Designing a helical minibinder against a fructose PTS IIA component

The starting design is a 73-residue minibinder that lays two helices and the loop between them against its target, a PTS system fructose subfamily IIA component from Clostridium.

Target sequence: MRKILVATHGYYANGIKSSLEILTGIHDNITTINAYVSDDNVDEKLKEFFETISIEDEVVIFTDLYGGSVNQKVTGFSKDKNVFIVAGFNLSMVIETFLYTGNLTKDKINELIAANRNEMKLVEIKANDEDEKNDFFC

Starting design: MTEEEVYRRIARGMAERNLSDSTLRDSFLYLFRAIARLDGISEREVAEALIDAAEREGYERPARVFRAAFRRR

Backbone model:
């Protein structure tokens, strides 16, 4: 089974889950940790997540800031575990990791990262170009 | 999960959430492009598969919105 954790400073993880659910209609198999928003113990939540993992699972963990405290905690819990950790994700990276039906390998994860890095763009604003109005995509 | 199972789950989830037409359109336009890239197949094939999944499951409004969105894309 593919298990996805999104762990972030604040409610960013819940926002990602909410957007993924709206865009895909699918709402299972994603766990969120919204760090430091309450008295919740991040370490205990990570322990609980890692206790659900079996050897047959494909595990991908998304963290917000590379090298930040959440990323460091996740990395520590992942020591000697068969998991992928992706920091600095965007929405489409999470969605595509969720939807991909093939097996996740290091090479595939790096391919997805590269493709989804290209989704961060400065949008060109064109004035009065009637022939090109319908080239914009969401 | 198989490709057919992915399409069925998407259609069902969108129908069950009772999303607005504009949200259904935006989701469909994003999803068929994303899935086509992931699976290395044409956008038309994915779009038609999503529409067919919605129709086979009896989700008339989502299917209608998807067809209109594909036609206008």
């Amino acid at each position: 089974m593919r298990k996805i954790l999104v762990a972030t400073h604040g409610y960013y993880a819940n926002g990602i889950k909410s957007s993924l659910e709206i865009l895909t209609g699918i709402h299972d198999n994603i766990t969120t940790i919204n760090a430091y928003v309450s008295d919740d113990n991040v370490d205990e939540k990570l322990k609980e997540f890692f206790e659900t993992i079996s050897i047959e699972d494909e595990v991908v963990i998304f963290t917000d800031l590379y090298g930040g405290s959440v990323n460091q905690k996740v990395t520590g819990f992942s020591k000697d575990k068969n998991v992928f950790i992706v920091a600095g994700f965007n929405l489409s990276m999470v969605i595509e990791t969720f939807l991909y039906t093939g097996n996740l390998t290091k090479d595939k994860i790096n391919e997805l990262i590269a493709a989804n890095r290209n989704e961060m763009k400065l949008v060109e604003i064109k004035a009065n170009d009637e022939d090109e109005k319908n080239d914009f995509f969401c | 999960m198989t490709e057919e199972e992915v399409y069925r789950r998407i259609a069902r989830g969108m129908a069950e959430r009772n999303l607005s037409d504009s949200t259904l359109r935006d989701s469909f336009l994003y999803l068929f492009r994303a899935i086509a890239r992931l699976d290395g197949i044409s956008e038309r094939e994915v779009a038609e598969a999503l529409i067919d999944a919605a129709e086979r499951e009896g989700y008339e409004r989502p299917a209608r919105v998807f067809r209109a969105a594909f036609r206008r894309r």

From the binder's first helix, Arg9 rests on target Ile26 and forms a salt bridge with target Asp28, while Met14 lies against target Thr24. In the loop, Arg17 meets target Glu21. From the second helix, Ser27 hydrogen-bonds to the backbone of target Ile22 and touches target Leu23, Tyr30 leans on target Ile95, and Leu31 on target Thr24. Farther along, Arg37 pairs with target Glu96, and Leu38 sits among the target's Glu96, Leu99 and Tyr100.

Every structure and outcome here is a computer prediction, not a measurement. Each design makes substitutions in the best binder so far, the incumbent, and is compared with it. Residues belong to the binder unless marked as the target's.

1. What happens on changing glycine 13 to alanine? The substitution is predicted to impair binding, and the starting design stays. Gly13, in the first helix, just grazes target Gly25, and with alanine the binder cannot be placed reliably. There may be too little room here even for a methyl group.

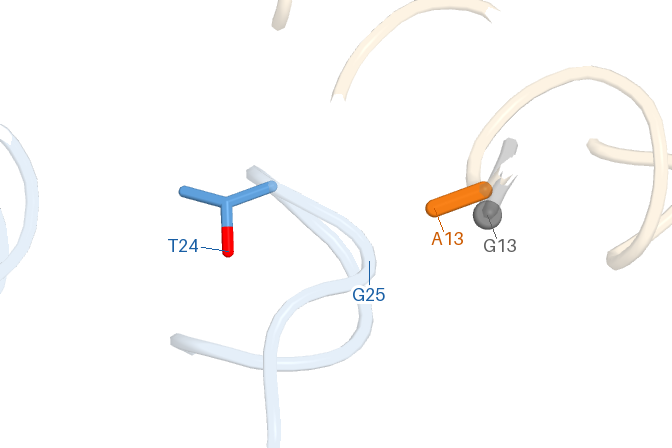
Glycine 13 to alanine beside target Thr24 and Gly25, with the old residue in gray, the new in orange and the target's residues in blue. Dashes in these pictures mark polar contacts in a single prediction; a bond that most other predictions lack is treated as absent in the text.

2. What about arginine 9 to lysine together with methionine 14 to histidine? This pair is predicted to improve binding, and it becomes the incumbent. Lys9 stays against target Ile26 but gives up the salt bridge. His14 keeps the contact with target Thr24 and adds a hydrogen bond to the backbone of target Leu23, which methionine's side chain cannot donate. Elsewhere, Met1 reaches target Phe98 and Arg17 eases off target Glu21. The new hydrogen bond is a plausible source of the gain, though the two substitutions are not separated.

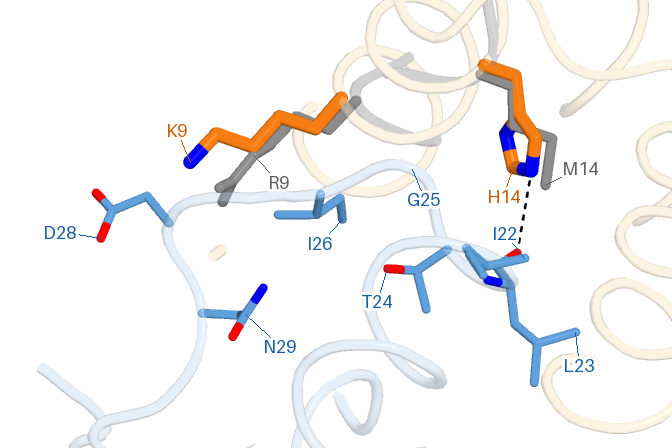
Methionine 14 to histidine and arginine 9 to lysine, with target Leu23, Thr24, Ile26 and Asp28.

3. How does the binder respond to glycine 13 to phenylalanine and leucine 31 to glutamate? They are expected to hurt binding badly, and neither is kept. No dependable arrangement of the complex emerges, so the reasons are inferred: a ring at position 13 may collide with the target near Gly25, and glutamate puts a charge where leucine lay against target Thr24.

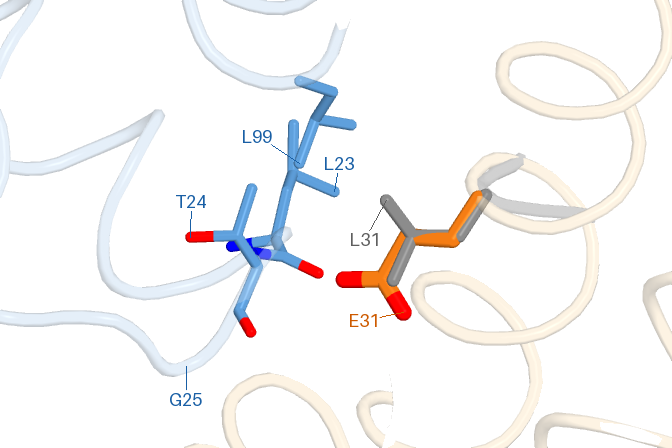
Leucine 31 to glutamate, laid onto the earlier design's pose, with target Leu23, Thr24 and Leu99.

4. What does one more carbon do, in valine 6 to leucine? It is expected to help binding, and it is carried forward. Val6, in the first helix, hardly reaches the target's Leu99 and Thr101, whereas Leu6 settles against both. Leu31 also gains contact with target Leu99, while Met1 leaves target Phe98. The longer nonpolar side chain probably fills a gap that valine left open.

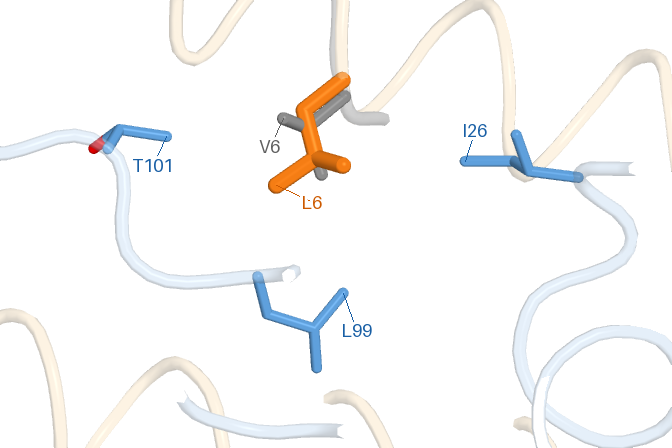
Valine 6 to leucine, with target Ile26, Leu99 and Thr101.

5. Where do histidine 14 to asparagine and aspartate 39 to tyrosine lead? The design is predicted to impair binding and is set aside. Asn14 loses the hydrogen bond to target Leu23 and only skims that stretch. In the second helix, Tyr39 gains contact with target Tyr100 and hydrogen bonds to target Thr101, but Glu3 comes away from that same threonine. The losses appear to outweigh the new contacts.

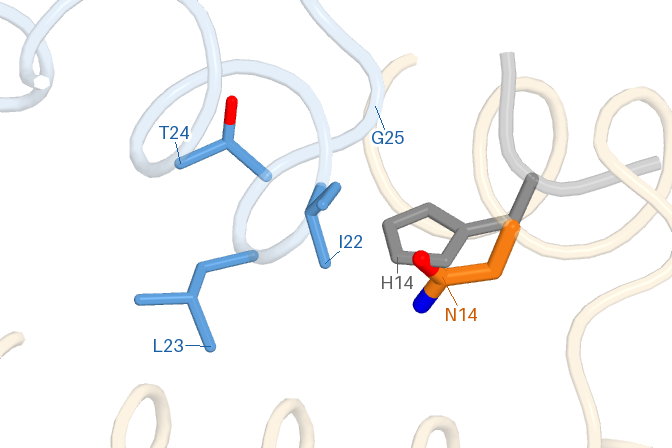
Histidine 14 to asparagine, with target Ile22, Leu23, Thr24 and Gly25.

6. What follows from leucine 19 to arginine with arginine 37 to tyrosine? Binding is predicted to be severely impaired, so the incumbent stands. Before the change, Leu19 in the loop brushes target Ile22 and Arg37 pairs with target Glu96; afterward, the binder has no trustworthy placement. Tyrosine cannot replace that salt bridge, but the new charge in the loop could also be responsible.

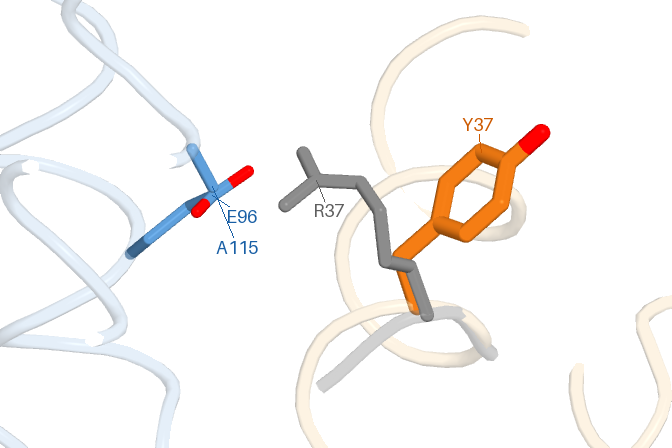
Arginine 37 to tyrosine, laid onto the earlier design's pose, with target Glu96 and Ala115.

7. And histidine 14 to threonine, on its own? This is expected to hurt binding, and histidine stays. Thr14 makes only glancing contact with target Gly25, having lost both the hydrogen bond to target Leu23 and the contact with target Thr24. Phe28 now meets those two residues, but Ser27 and Leu31 lose their respective contacts with them. Like asparagine, threonine can donate a hydrogen bond, so histidine's reach and shape seem to matter more than polarity alone.

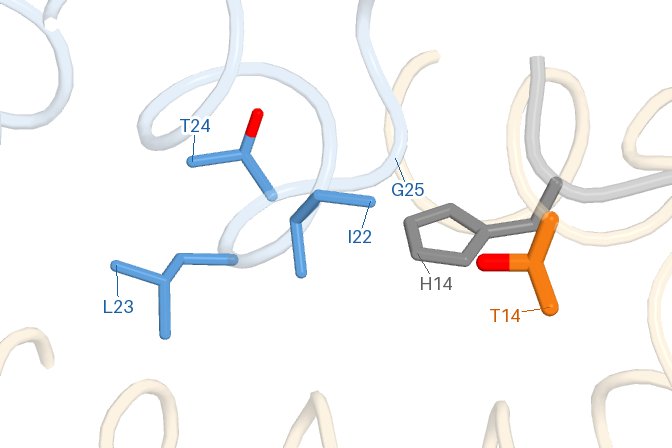
Histidine 14 to threonine, with target Ile22, Leu23, Thr24 and Gly25.

8. What comes of two new rings, arginine 17 to tyrosine and serine 27 to tyrosine? Together they are predicted to impair binding, and both are dropped. Where Arg17 made only light contact, Tyr17 hydrogen-bonds to the backbone of target Glu21 and lies against the target's Ile22, Gly25 and His27. Tyr27 touches the target's Ile22 and Leu23 but lacks serine's hydrogen bond, and Leu31 parts from target Leu99. The added bulk may keep the second helix from seating as before.

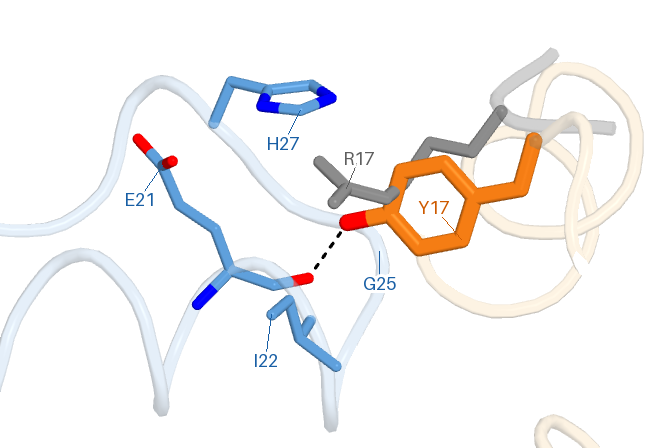
Arginine 17 to tyrosine, with target Glu21, Ile22, Gly25 and His27.

9. How does arginine 33 to lysine fare? Predicted binding is essentially unchanged, and the incumbent remains. Neither side chain holds a lasting contact with the target from this second-helix position, and the charge is conserved. Leu6 slips off target Thr101, with no evident cost.

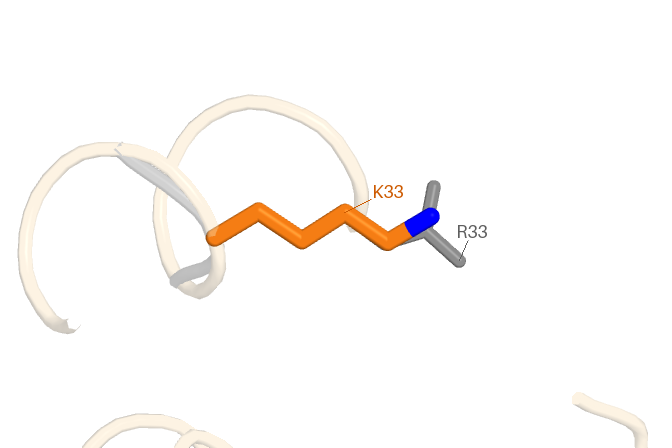
Arginine 33 to lysine, with no target residue near enough to draw.

10. What is the effect of glycine 13 to lysine? It is expected to hurt binding greatly, and glycine is retained. As with alanine and phenylalanine here, the complex cannot be modelled with confidence. Small, aromatic and charged replacements all appear in poorer designs, which suggests that the approach to target Gly25 leaves no space for a side chain.

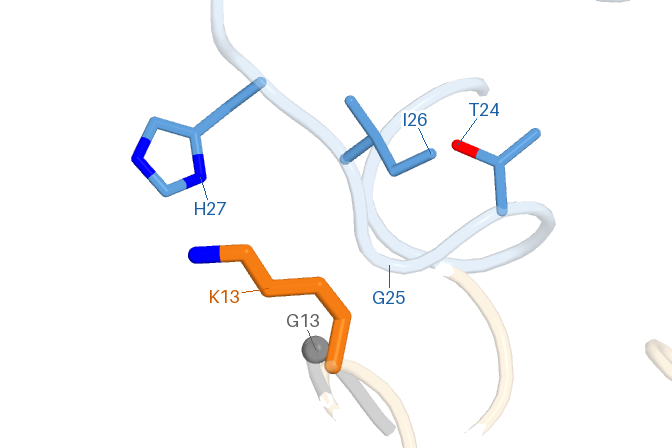
Glycine 13 to lysine, with target Thr24, Gly25, Ile26 and His27.

11. What if two side chains shrink, serine 27 to alanine and tyrosine 30 to valine? The pair is predicted to impair binding and is not adopted. Ala27 still touches target Leu23 but cannot hydrogen-bond to target Ile22. Val30 meets target Leu23 and no longer reaches target Ile95. Salt bridges appear from Lys9 to target Asp28 and from Arg37 to target Glu119, apparently without making up the difference. Either substitution could carry the cost.

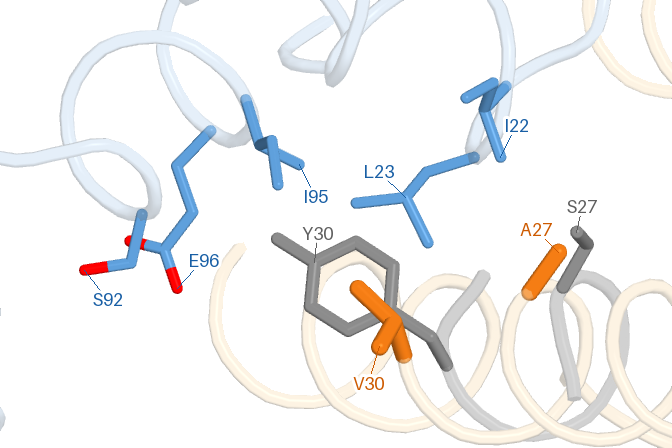
Tyrosine 30 to valine and serine 27 to alanine, with target Ile22, Leu23 and Ile95.

12. How about serine 27 to alanine with leucine 38 to isoleucine? This combination is predicted to improve binding and takes over as incumbent. Ala27 again keeps target Leu23 and forgoes the hydrogen bond. Ile38 retains leucine's contacts with the target's Glu96, Leu99 and Tyr100, adds target Leu112, and makes a backbone hydrogen bond to target Lys108. Its different branching may suit this patch better, although alanine could contribute too. Serine's hydrogen bond, at least, looks dispensable.

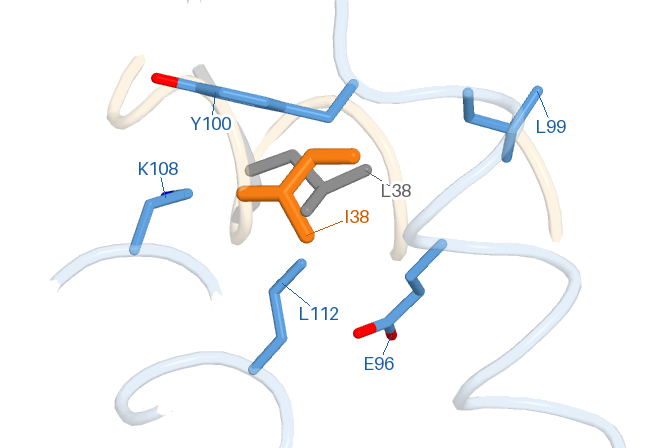
Leucine 38 to isoleucine, with target Glu96, Leu99, Tyr100, Lys108 and Leu112.

13. What do glutamate 3 to aspartate and tyrosine 30 to aspartate bring? They are expected to hurt binding severely, and the incumbent holds. In the first helix, Asp3 trades packing against target Thr101 for a hydrogen bond to it. Asp30 loses target Ile95 and scarcely reaches target Leu23. His14 and Arg17 gain hydrogen bonds to the target's backbone, but Ile10, Ala27 and Leu31 lose contact with the target's Ile26, Leu23 and Thr24, respectively. A short, charged side chain facing a nonpolar patch is the likelier trouble.

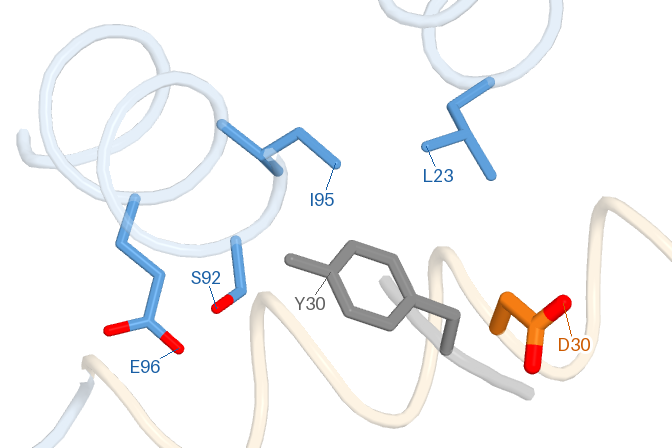
Tyrosine 30 to aspartate, with target Leu23, Ser92, Ile95 and Glu96.

14. What results from isoleucine 10 to proline, arginine 33 to asparagine and isoleucine 38 to valine? A large impairment of binding is predicted, and all three are discarded. The binder finds no convincing position on the target. Proline may distort the first helix where Ile10 met target Ile26, and valine may underfill the site of Ile38. Arg33 had no stable contact to lose, but the effects cannot be told apart.

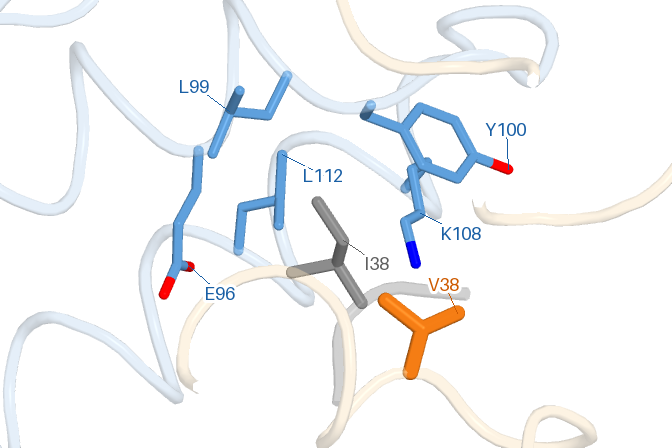
Isoleucine 38 to valine, laid onto the earlier design's pose, with target Leu99, Tyr100, Lys108 and Leu112.

15. What of glutamate 3 to asparagine, lysine 9 to methionine and leucine 19 to tyrosine? These are expected to help binding, and all three enter the incumbent. Asn3 lies against target Thr101, as glutamate did, and also hydrogen-bonds to it. Met9 offers target Ile26 an uncharged partner. Where Leu19 only brushed target Ile22, Tyr19 rests on it and hydrogen-bonds to the backbone of the target's Glu21 and Ile22. Ile10 loses its contact with target Ile26. Each substitution makes chemical sense, and none can be credited alone.

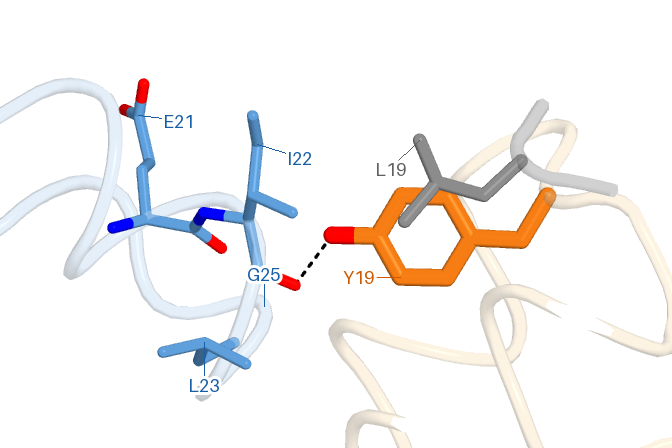
Leucine 19 to tyrosine, with target Glu21, Ile22, Leu23 and Gly25.

16. How do tyrosine 30 to valine, arginine 33 to lysine and aspartate 39 to glutamine work out? They are predicted to impair binding sharply and are left behind. In the incumbent, Tyr30 spans the target's Leu23 and Ile95, whereas Val30 keeps only the leucine. Lys33 stays clear of the target. Gln39 gains hydrogen bonds to target Thr101 and the backbone of target Leu99, and Leu31 picks up target Leu23, so suspicion falls on the contact lost at position 30.

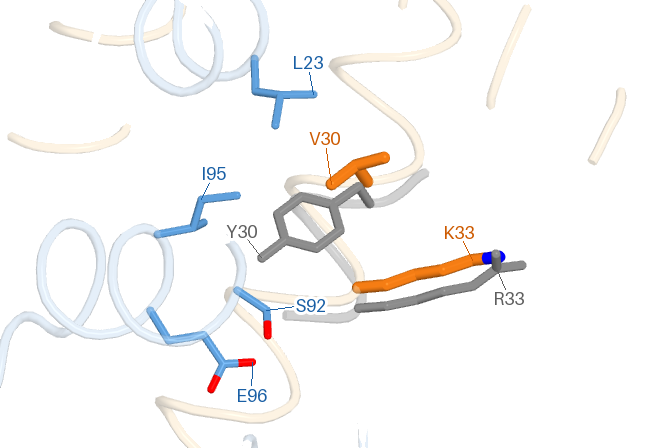
Tyrosine 30 to valine and arginine 33 to lysine, with target Leu23, Ser92, Ile95 and Glu96.

17. What does tyrosine 30 to valine do by itself? It is expected to hurt binding greatly, so tyrosine stays. Target Ile95 is again out of reach, and new contacts from Leu31 to target Leu23 and from Arg37 to target Glu119 do not seem to compensate. This design isolates the substitution, and suggests that the position needs a side chain large enough to bridge the target's Leu23 and Ile95.

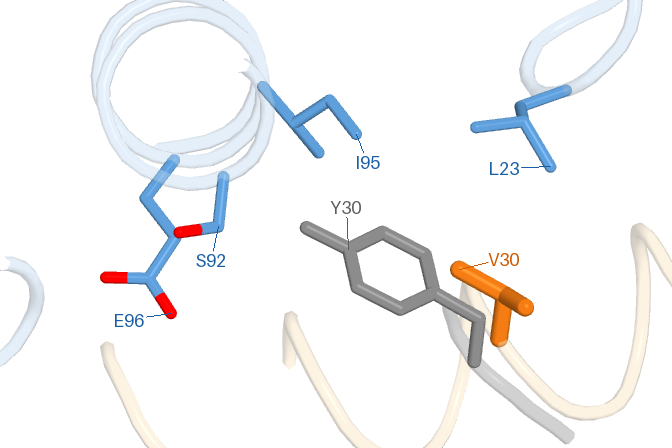
Tyrosine 30 to valine, with target Leu23, Ser92, Ile95 and Glu96.

18. What happens when a charge is removed, with glutamate 16 to glutamine? Predicted binding stays about the same, and the incumbent is kept. Although it lies in the first helix, neither residue engages the target consistently, so the charge probably matters little to the interface.

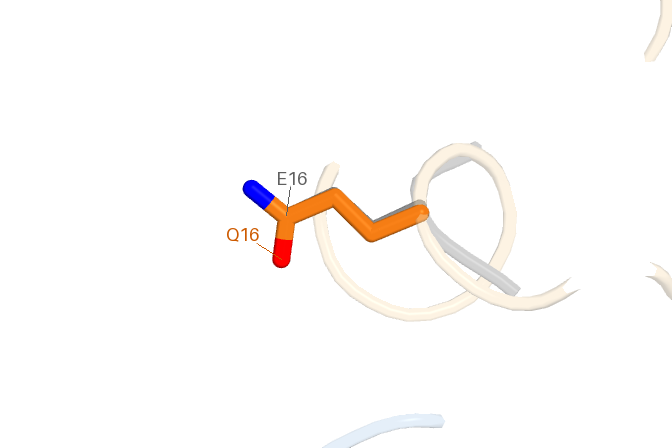
Glutamate 16 to glutamine, with no target residue near enough to draw.

The best overall is design 15, which has a confidently modelled interface and is predicted to bind far better than the start. It carries glutamate 3 to asparagine, valine 6 to leucine, arginine 9 to methionine, methionine 14 to histidine, leucine 19 to tyrosine, serine 27 to alanine and leucine 38 to isoleucine.

Final design: MTNEELYRMIARGHAERNYSDSTLRDAFLYLFRAIARIDGISEREVAEALIDAAEREGYERPARVFRAAFRRR

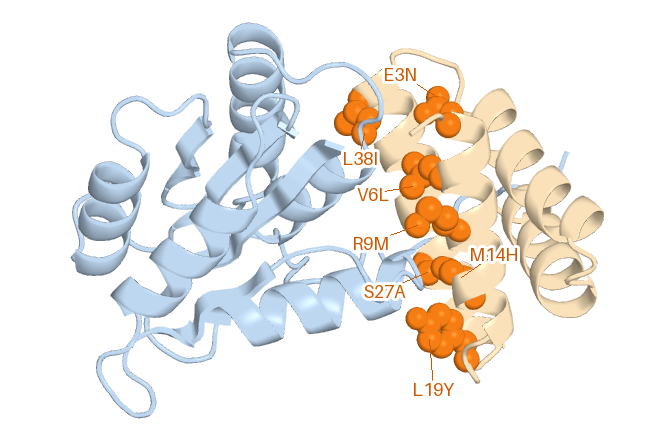
The whole final complex, with the target in pale blue, the binder in pale orange and the side chains that differ from the start as orange spheres.

So what does this target want from a binder? The predictions favor nonpolar side chains long enough to cover its helical surface. The clearest cases are Tyr30, across the target's Leu23 and Ile95, and Leu6, against its Leu99 and Thr101. Leu31, Ile35 and Ile38 also gather around target Leu99, with Arg37 pairing with target Glu96 nearby. Along the target's stretch from Glu21 to Ile26, the predictions favor rings that can hydrogen-bond to backbone, His14 and Tyr19, accompanied by a small Ala27 and a nonpolar Met9. Asn3 supplies a polar partner for target Thr101. Support for Asn3, Met9, Tyr19, Ala27 and Ile38 comes only from combined substitutions, so it is less certain.

The predictions disfavor adding a side chain at Gly13 and shortening the one at position 14 or 30. More tentatively, they argue against proline in the first helix, a charge at position 31 and the loss of Arg37. Extra hydrogen bonds or salt bridges elsewhere are not predicted to make up for giving up the contacts of Tyr30.